# A helical minibinder against Fusarium EthD

The binder covers a mostly helical surface of EthD, the ethyl tert-butyl ether degradation protein from Fusarium, together with an adjoining loop and the edge of a strand. Nonpolar, polar and charged side chains all line this surface.

Target sequence, possibly a single domain of the protein: MSHQAFVLYPSGPSFDMDYYLKKHMPFVSAKFGPLGLKSWKIISFEEGAPFQVQATLEWDSIEAIDKAVASEAGKEVFGDVPNFYSEQPVLLKGPVVGAETISSS

Starting binder, 84 residues: SKEKFKKAIRHYFNWIAPFIFDNDDEEDYAEAKDAADEVEEEVDEADDDDDDDEYYEYLFDRLSERFEEVYERYAERRAERRAQ

Structure prediction before any mutation:
């Protein structure tokens, strides 16, 4: 069963994508990987969207998300945000309650 | 700066507390808020000096340790409810 967390960065403020991909996300892998983070991917939205960047993070469980965020590792990860983004991101989490891969042939 | 640091503490509490804690558990939520308020008071008493990054980092570490402690107690209670 898949559980996902999302970090969404509202449009408007500048976002340092180079720092994010080269420094922040590898740091997230190192800190959260041992705590149950399975994978992540980053979406860069089109101009005019209400959010400019989204991190999608796949986790072992909701409890793993909560524990990681509340831990010293969480403090370090979220404390790094000002290095690439000046405002407060939006945080979301939940189980995947439906999914299908559509085959074409 | 002192104001940037205070804003970061408030944002962390406002982001993390409702993301992690059940708002119906007032004791855990209040304890997390009290910890954030205590650190904010210490920041208010400190000089606004950009060279004090070590001191501000220490304060943030204390807040993180308190939130982790509060979360562990919350997680134990949640596990007990699910086992019933």
């Amino acid at each position: 069963m898949s559980h996902q967390a999302f970090v969404l960065y509202p449009s408007g403020p500048s976002f340092d994508m180079d720092y994010y991909l080269k420094k922040h996300m590898p740091f997230v892998s190192a800190k959260f990987g041992p705590l149950g983070l399975k994978s992540w991917k980053i979406i860069s939205f089109e101009e005019g969207a209400p959010f400019q960047v989204q991190a999608t993070l796949e986790w072992d469980s909701i409890e793993a998300i909560d524990k990681a965020v509340a831990s010293e590792a969480g403090k370090e990860v979220f404390g790094d945000v000002p290095n690439f983004y000046s405002e407060q991101p939006v945080l979301l989490k939940g189980p995947v309650v439906g999914a299908e891969t559509i085959s074409s042939s | 700066s002192k104001e940037k640091f205070k804003k970061a503490i408030r944002h962390y509490f406002n982001w993390i507390a409702p993301f992690i804690f059940d708002n119906d558990d007032e004791e855990d939520y209040a304890e997390a808020k009290d910890a954030a308020d205590e650190v904010e008071e210490e920041v208010d008493e400190a000089d606004d000096d950009d060279d004090d990054d070590e001191y501000y980092e220490y304060l943030f570490d204390r807040l993180s340790e308190r939130f982790e402690e509060v979360y562990e107690r919350y997680a134990e209670r949640r596990a007990e409810r699910r086992a019933q």

All structures and binding effects here are computed predictions, and experiments could show otherwise. Each variant is made from the best design so far, called the parent.

## Helix 1 and the surface around target Phe78

The first variant changes binder Lys4 to Glu and Ile16 to Met in helix 1, and Glu68 to Leu in helix 3. The starting design has no reliable placement on the target, so the old residues' contacts are unknown. Were the binder to take on these replacements, the predicted result would be a loss of binding. The variant cannot be placed either, which leaves the loss unexplained.

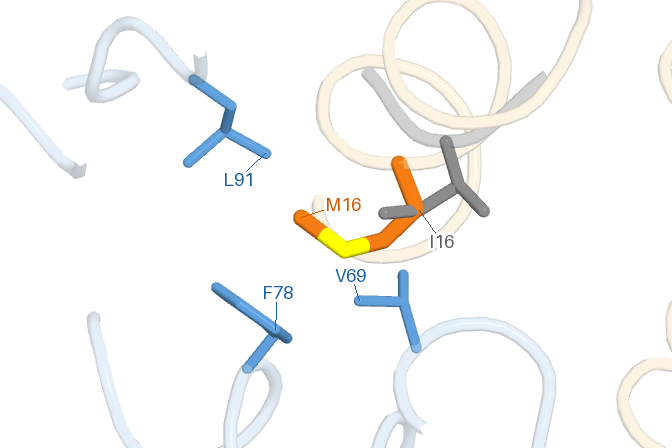
Binder Ile16 to Met, with the old side chain in gray, the new one in orange, and target Val69, Phe78 and Leu91 in blue. Throughout, dashed lines are the polar contacts of just the one model drawn; a bond that most other predictions lack is treated as absent in the text.

The next variant, from the same unplaced parent, combines Lys7 to Leu and Ile16 to Val in helix 1 with Asn23 to Lys in a loop. Applied to this binder, the set yields a tighter predicted binder, which becomes the parent. A defined complex now appears: Leu7 rests on target Pro82, Val16 meets target Phe78 and Leu91, and Lys23 makes no lasting contact. The nonpolar contacts plausibly help seat helix 1, though no replacement is tested alone.

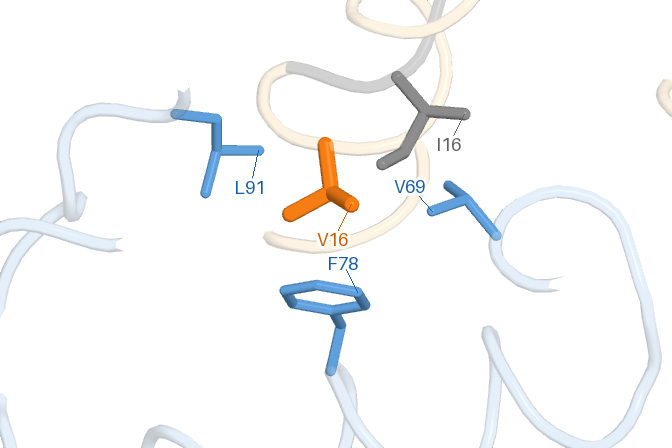
Binder Ile16 to Val, near target Val69, Phe78 and Leu91.

Tyr12 to Phe, Phe19 to Ile, Glu26 to Pro and Tyr71 to Lys come together. In helix 1, Tyr12 hydrogen-bonds to the backbone of target Val69 and touches Gly74 and Lys75, while Phe19 lies against target Val69 and strand residues Leu91 through Lys93. Glu26 in helix 2 has no regular partner, and Tyr71 in helix 3 touches target Ala70. This variant's predicted engagement fades sharply. It has no dependable placement, so the loss cannot be traced to any one replacement.

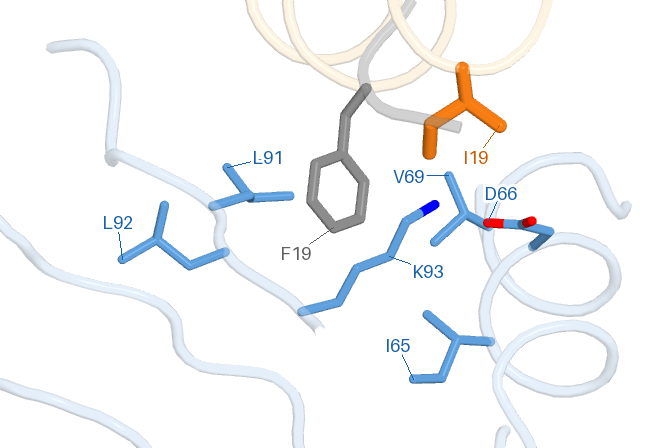
Binder Phe19 to Ile, near target Asp66, Val69, Leu91 and Lys93.

Another variant joins His11 to Ile, Trp15 to Ala, Phe19 to Ile and Ser64 to Ala. In helix 1, His11 touches target Phe78, Val81 and Pro89, Trp15 touches target Gln88, and Phe19 reaches the strand. Ser64 in helix 3 meets target Lys75. Should these be adopted, the target is expected to be held more tightly, and all four carry forward.

Ile11 adds target Pro82, Ala15 sits on Phe78, Ile19 lies against Asp66 and Val69, and Ala64 stays on Lys75. Binder Lys4 gains Pro82 and a hydrogen bond to Asn83, and Leu7 gains Ser86, while Tyr12 loses its hydrogen bond and Val16 leaves Phe78 and Leu91. Helix 1 seems to resettle, perhaps because smaller, aliphatic side chains fit this nonpolar patch better.

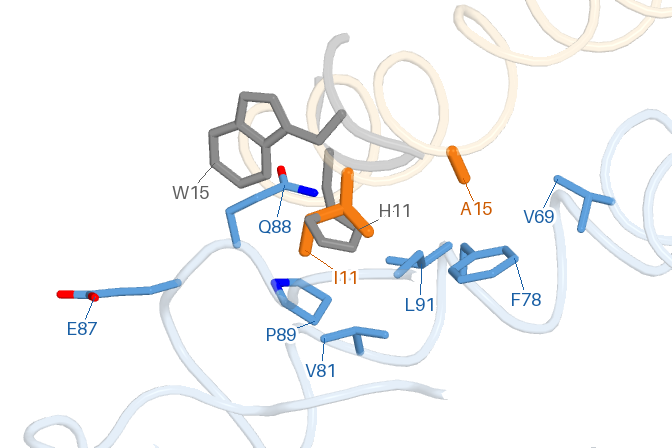
Binder His11 to Ile and Trp15 to Ala, near target Phe78, Val81, Gln88 and Pro89.

## The flanks at target Ala70 and Pro82

Tyr71 to Arg replaces a helix 3 ring that lies against target Lys67 and Ala70. Given this replacement, the variant is expected to fall short of the parent. Arg71 finds no stable partner, and the contacts of binder Tyr12 with Gly74 and Ala64 with Lys75 disappear. A ring probably covers this spot better than a flexible, positive side chain next to a lysine.

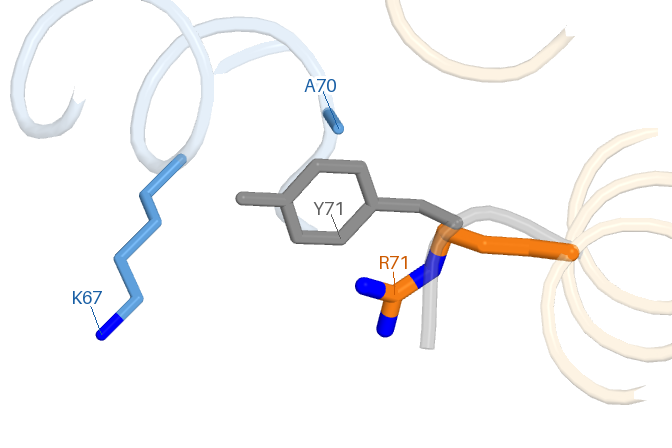
Binder Tyr71 to Arg, near target Lys67 and Ala70.

Ile11 to Phe enlarges the side chain sitting among target Phe78, Val81, Pro82 and Pro89. Modelled in complex with the target, the variant is seemingly a weaker binder. Phe11 reaches target loop residues Glu87 and Gln88 but leaves Phe78, and binder Leu7 loses Ser86 and Glu87. The ring may be too bulky to sit where isoleucine does.

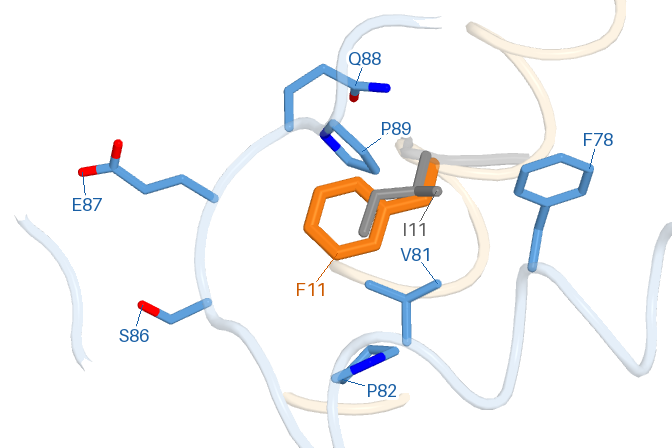
Binder Ile11 to Phe, near target Phe78, Val81, Pro82 and Pro89.

Ala8 to Tyr puts a large ring where a helix 1 methyl group touches target Gly79 and Pro82. Were the binder to take it on, the result would be a large loss of predicted binding. No reliable complex emerges. The two helices probably approach too closely here to admit tyrosine.

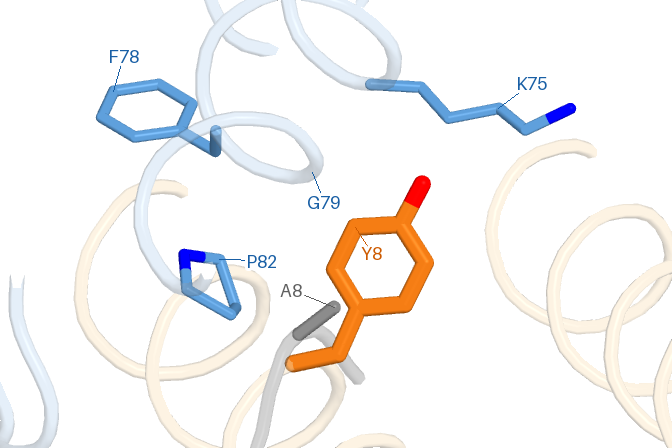
Binder Ala8 to Tyr, near target Lys75, Phe78, Gly79 and Pro82.

Leu7 to Val shortens a side chain that spans target Pro82, Ser86 and Glu87. The replacement yields a looser binder in the prediction. Val7 keeps only Pro82, suggesting that leucine's length is needed to reach the loop. Valine is also generally less favorable in helices.

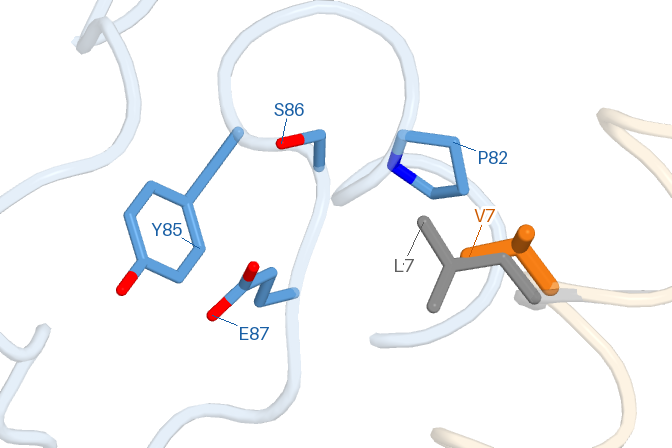
Binder Leu7 to Val, near target Pro82, Ser86 and Glu87.

## Helices 1 and 3 around target Lys75

Tyr12 to Phe, now made alone, removes the hydroxyl from a ring resting on target Gly74 and Lys75. The variant's modelled engagement likely intensifies, and it becomes the parent. Phe12 keeps those contacts, and binder Glu68 now touches target Ser71. The hydroxyl has already lost its hydrogen bond to the target, so removing it may spare the cost of burying an unpaired polar group.

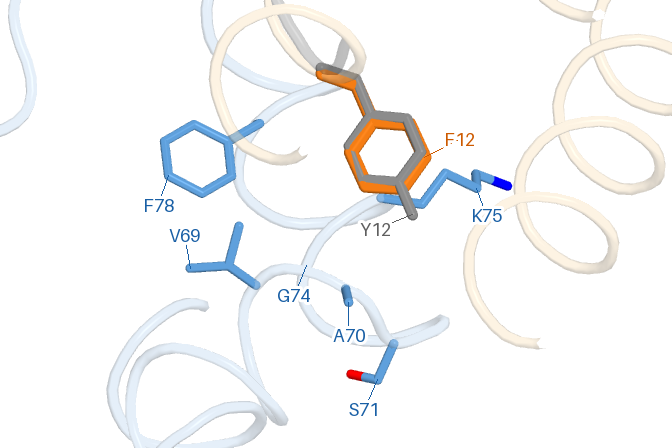
Binder Tyr12 to Phe, near target Val69, Gly74, Lys75 and Phe78.

Ala15 to Leu, Ala64 to Glu and Glu68 to Met alter residues touching target Phe78, Lys75 and Ser71, respectively. Should they be adopted, the target is predicted to be held far more weakly. The variant cannot be placed with confidence. Crowding at either alanine site is a possible cause, but the three effects cannot be separated.

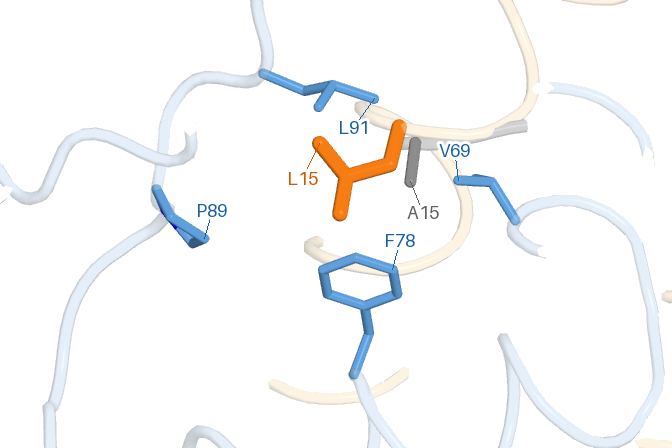
Binder Ala15 to Leu, near target Val69, Phe78, Pro89 and Leu91.

Phe60 to Ala removes a helix 3 ring lying over target Lys75 and Gly79. Given this replacement, the variant is expected to fall far short of the parent. Ala60 still touches Lys75 but misses Gly79, and the salt bridge from binder Glu57 to Lys75 is lost. The ring probably both covers the target helix and steadies the lysine for charge pairing.

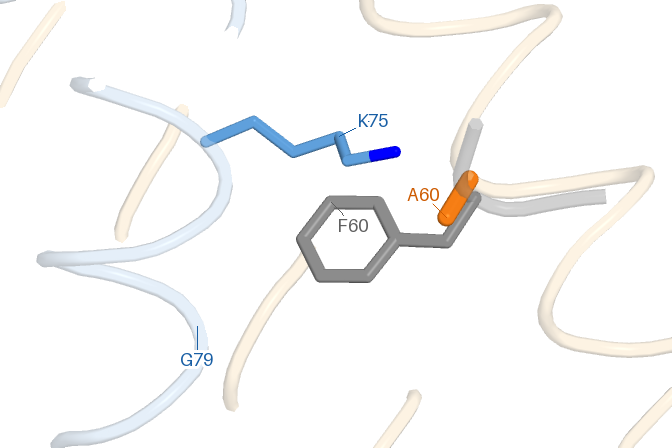
Binder Phe60 to Ala, near target Lys75 and Gly79.

## Helix 1 along the target's strand, loop and helices

Pro18 to Gln changes a helix 1 residue with no persistent target contact. Modelled in complex, the variant is seemingly no different as a binder, and the parent stays. Gln18 hydrogen-bonds to the backbone of target Pro89 and Leu91 and leans on Leu91. Binder Ile19 gains Leu91 and a backbone hydrogen bond to Lys93, Phe12 gains Phe78, and Glu68 loses Ser71. The added contacts do not explain the even result, though new hydrogen bonds may merely replace those with water.

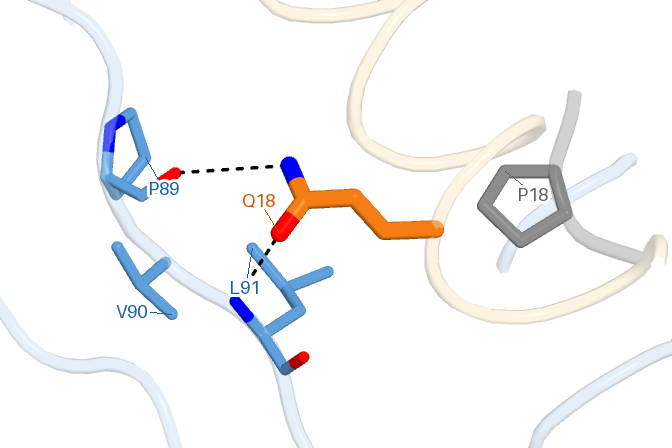
Binder Pro18 to Gln, near target Pro89, Val90 and Leu91.

Leu7 to Lys, Ile11 to Phe and Ala15 to Thr change successive turns of helix 1, which together cover target Phe78, Val81, Pro82, Ser86 and Pro89. Were the binder to take on all three, predicted binding would drop steeply. No trustworthy placement remains. Phe11 is unfavorable alone in an earlier parent, and charged or polar neighbors may further spoil the nonpolar fit.

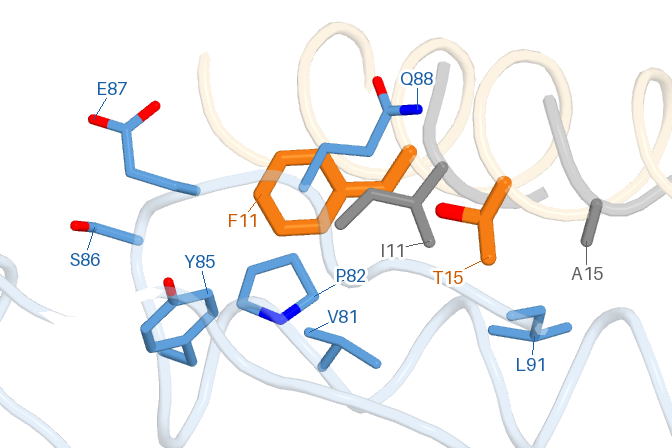
Binder Ile11 to Phe and Ala15 to Thr, near target Val81, Pro82, Gln88 and Leu91.

Asn14 to Tyr, Ala15 to Leu, Ile19 to Lys and Glu68 to Tyr form the next variant. Asn14 in helix 1 hydrogen-bonds to target Gln88, Ala15 touches Phe78, Ile19 touches Asp66 and Val69, and Glu68 touches Ser71. The set yields a much looser predicted binder, with no clear position on the target. This variant and the earlier one with Leu15 both suggest limited room there, although neither isolates it.

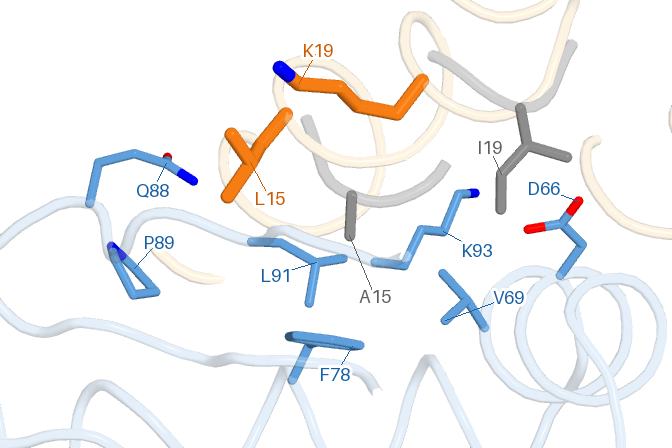
Binder Ile19 to Lys and Ala15 to Leu, laid onto the parent's pose near target Asp66, Val69, Phe78 and Leu91.

Arg10 to Lys and Ile11 to Thr in helix 1 accompany Phe60 to Ser and Asp61 to Asn in helix 3. Arg10 grazes target Gln88, Ile11 fills the patch by Phe78, Phe60 covers Lys75 and Gly79, and Asp61 pairs with Lys75 while lying near the like-charged Glu72. The variant's computed engagement falls away steeply, and its placement is uncertain. Losing the Phe60 ring probably contributes, as with alanine there, and a polar residue at position 11 or the missing Asp61 charge may add to the loss.

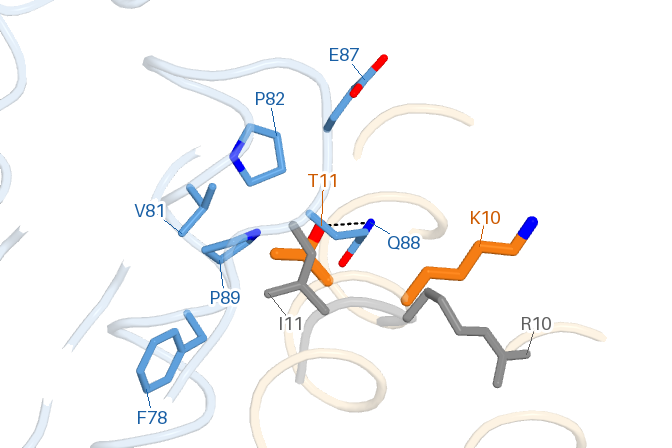
Binder Ile11 to Thr and Arg10 to Lys, near target Phe78, Val81, Gln88 and Pro89.

Ala8 to Gly removes the methyl group that meets target Gly79 and Pro82. Should it be adopted, the target is expected to be held more tightly, and the replacement is kept. Gly8 only brushes those residues, while binder Phe12 gains target Phe78. Glycine usually costs helix stability, but here it may allow a closer approach, which also fits the large loss with tyrosine.

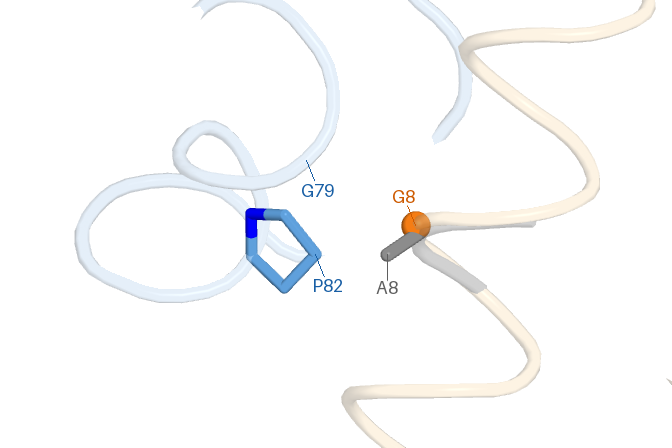
Binder Ala8 to Gly, near target Gly79 and Pro82.

## The whole interface

The Gly8 variant is the best design overall and is predicted to bind far better than the start, with a confidently modelled interface. It carries Lys7 to Leu, Ala8 to Gly, His11 to Ile, Tyr12 to Phe, Trp15 to Ala, Ile16 to Val, Phe19 to Ile, Asn23 to Lys and Ser64 to Ala.

Final binder: SKEKFKLGIRIFFNAVAPIIFDKDDEEDYAEAKDAADEVEEEVDEADDDDDDDEYYEYLFDRLAERFEEVYERYAERRAERRAQ

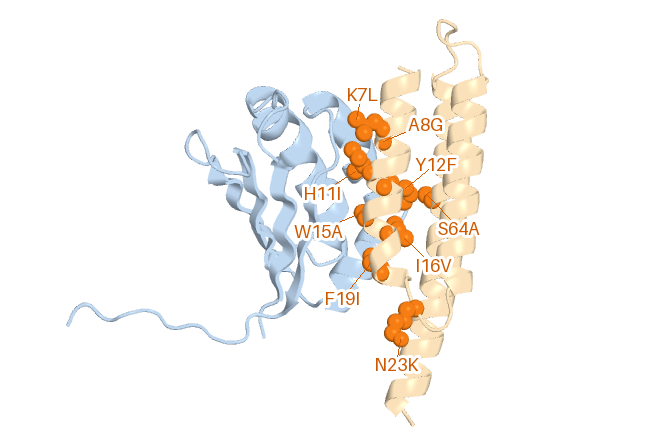
The final complex, with the target in pale blue, the binder in pale orange, and side chains that differ from the start as orange spheres.

The predictions favor a compact, nonpolar face on binder helix 1. Leu7 reaches from target Pro82 to the loop, Ile11 fits among Phe78, Val81, Pro82 and Pro89, Phe12 covers Gly74, Lys75 and Phe78, and Gly8 leaves room beside Gly79. Ala15 on target Phe78, and Val16 and Ile19 on Val69, extend this face, though they are supported only in combination. Binder Lys4 and Asn14 add hydrogen bonds to Asn83 and Gln88.

On helix 3, the predictions favor aromatic rings: Phe60 over target Lys75 and Gly79, and Tyr71 against Asp66, Lys67 and Ala70. Acidic Glu57 and Asp61 pair with target Lys75, with the small Ala64 alongside. The predictions argue against bulky rings at binder positions 8 and 11, a shorter side chain at 7, and loss of the rings at 60 or 71. Less certainly, they disfavor enlarging Ala15 or putting polar groups into the nonpolar face of helix 1.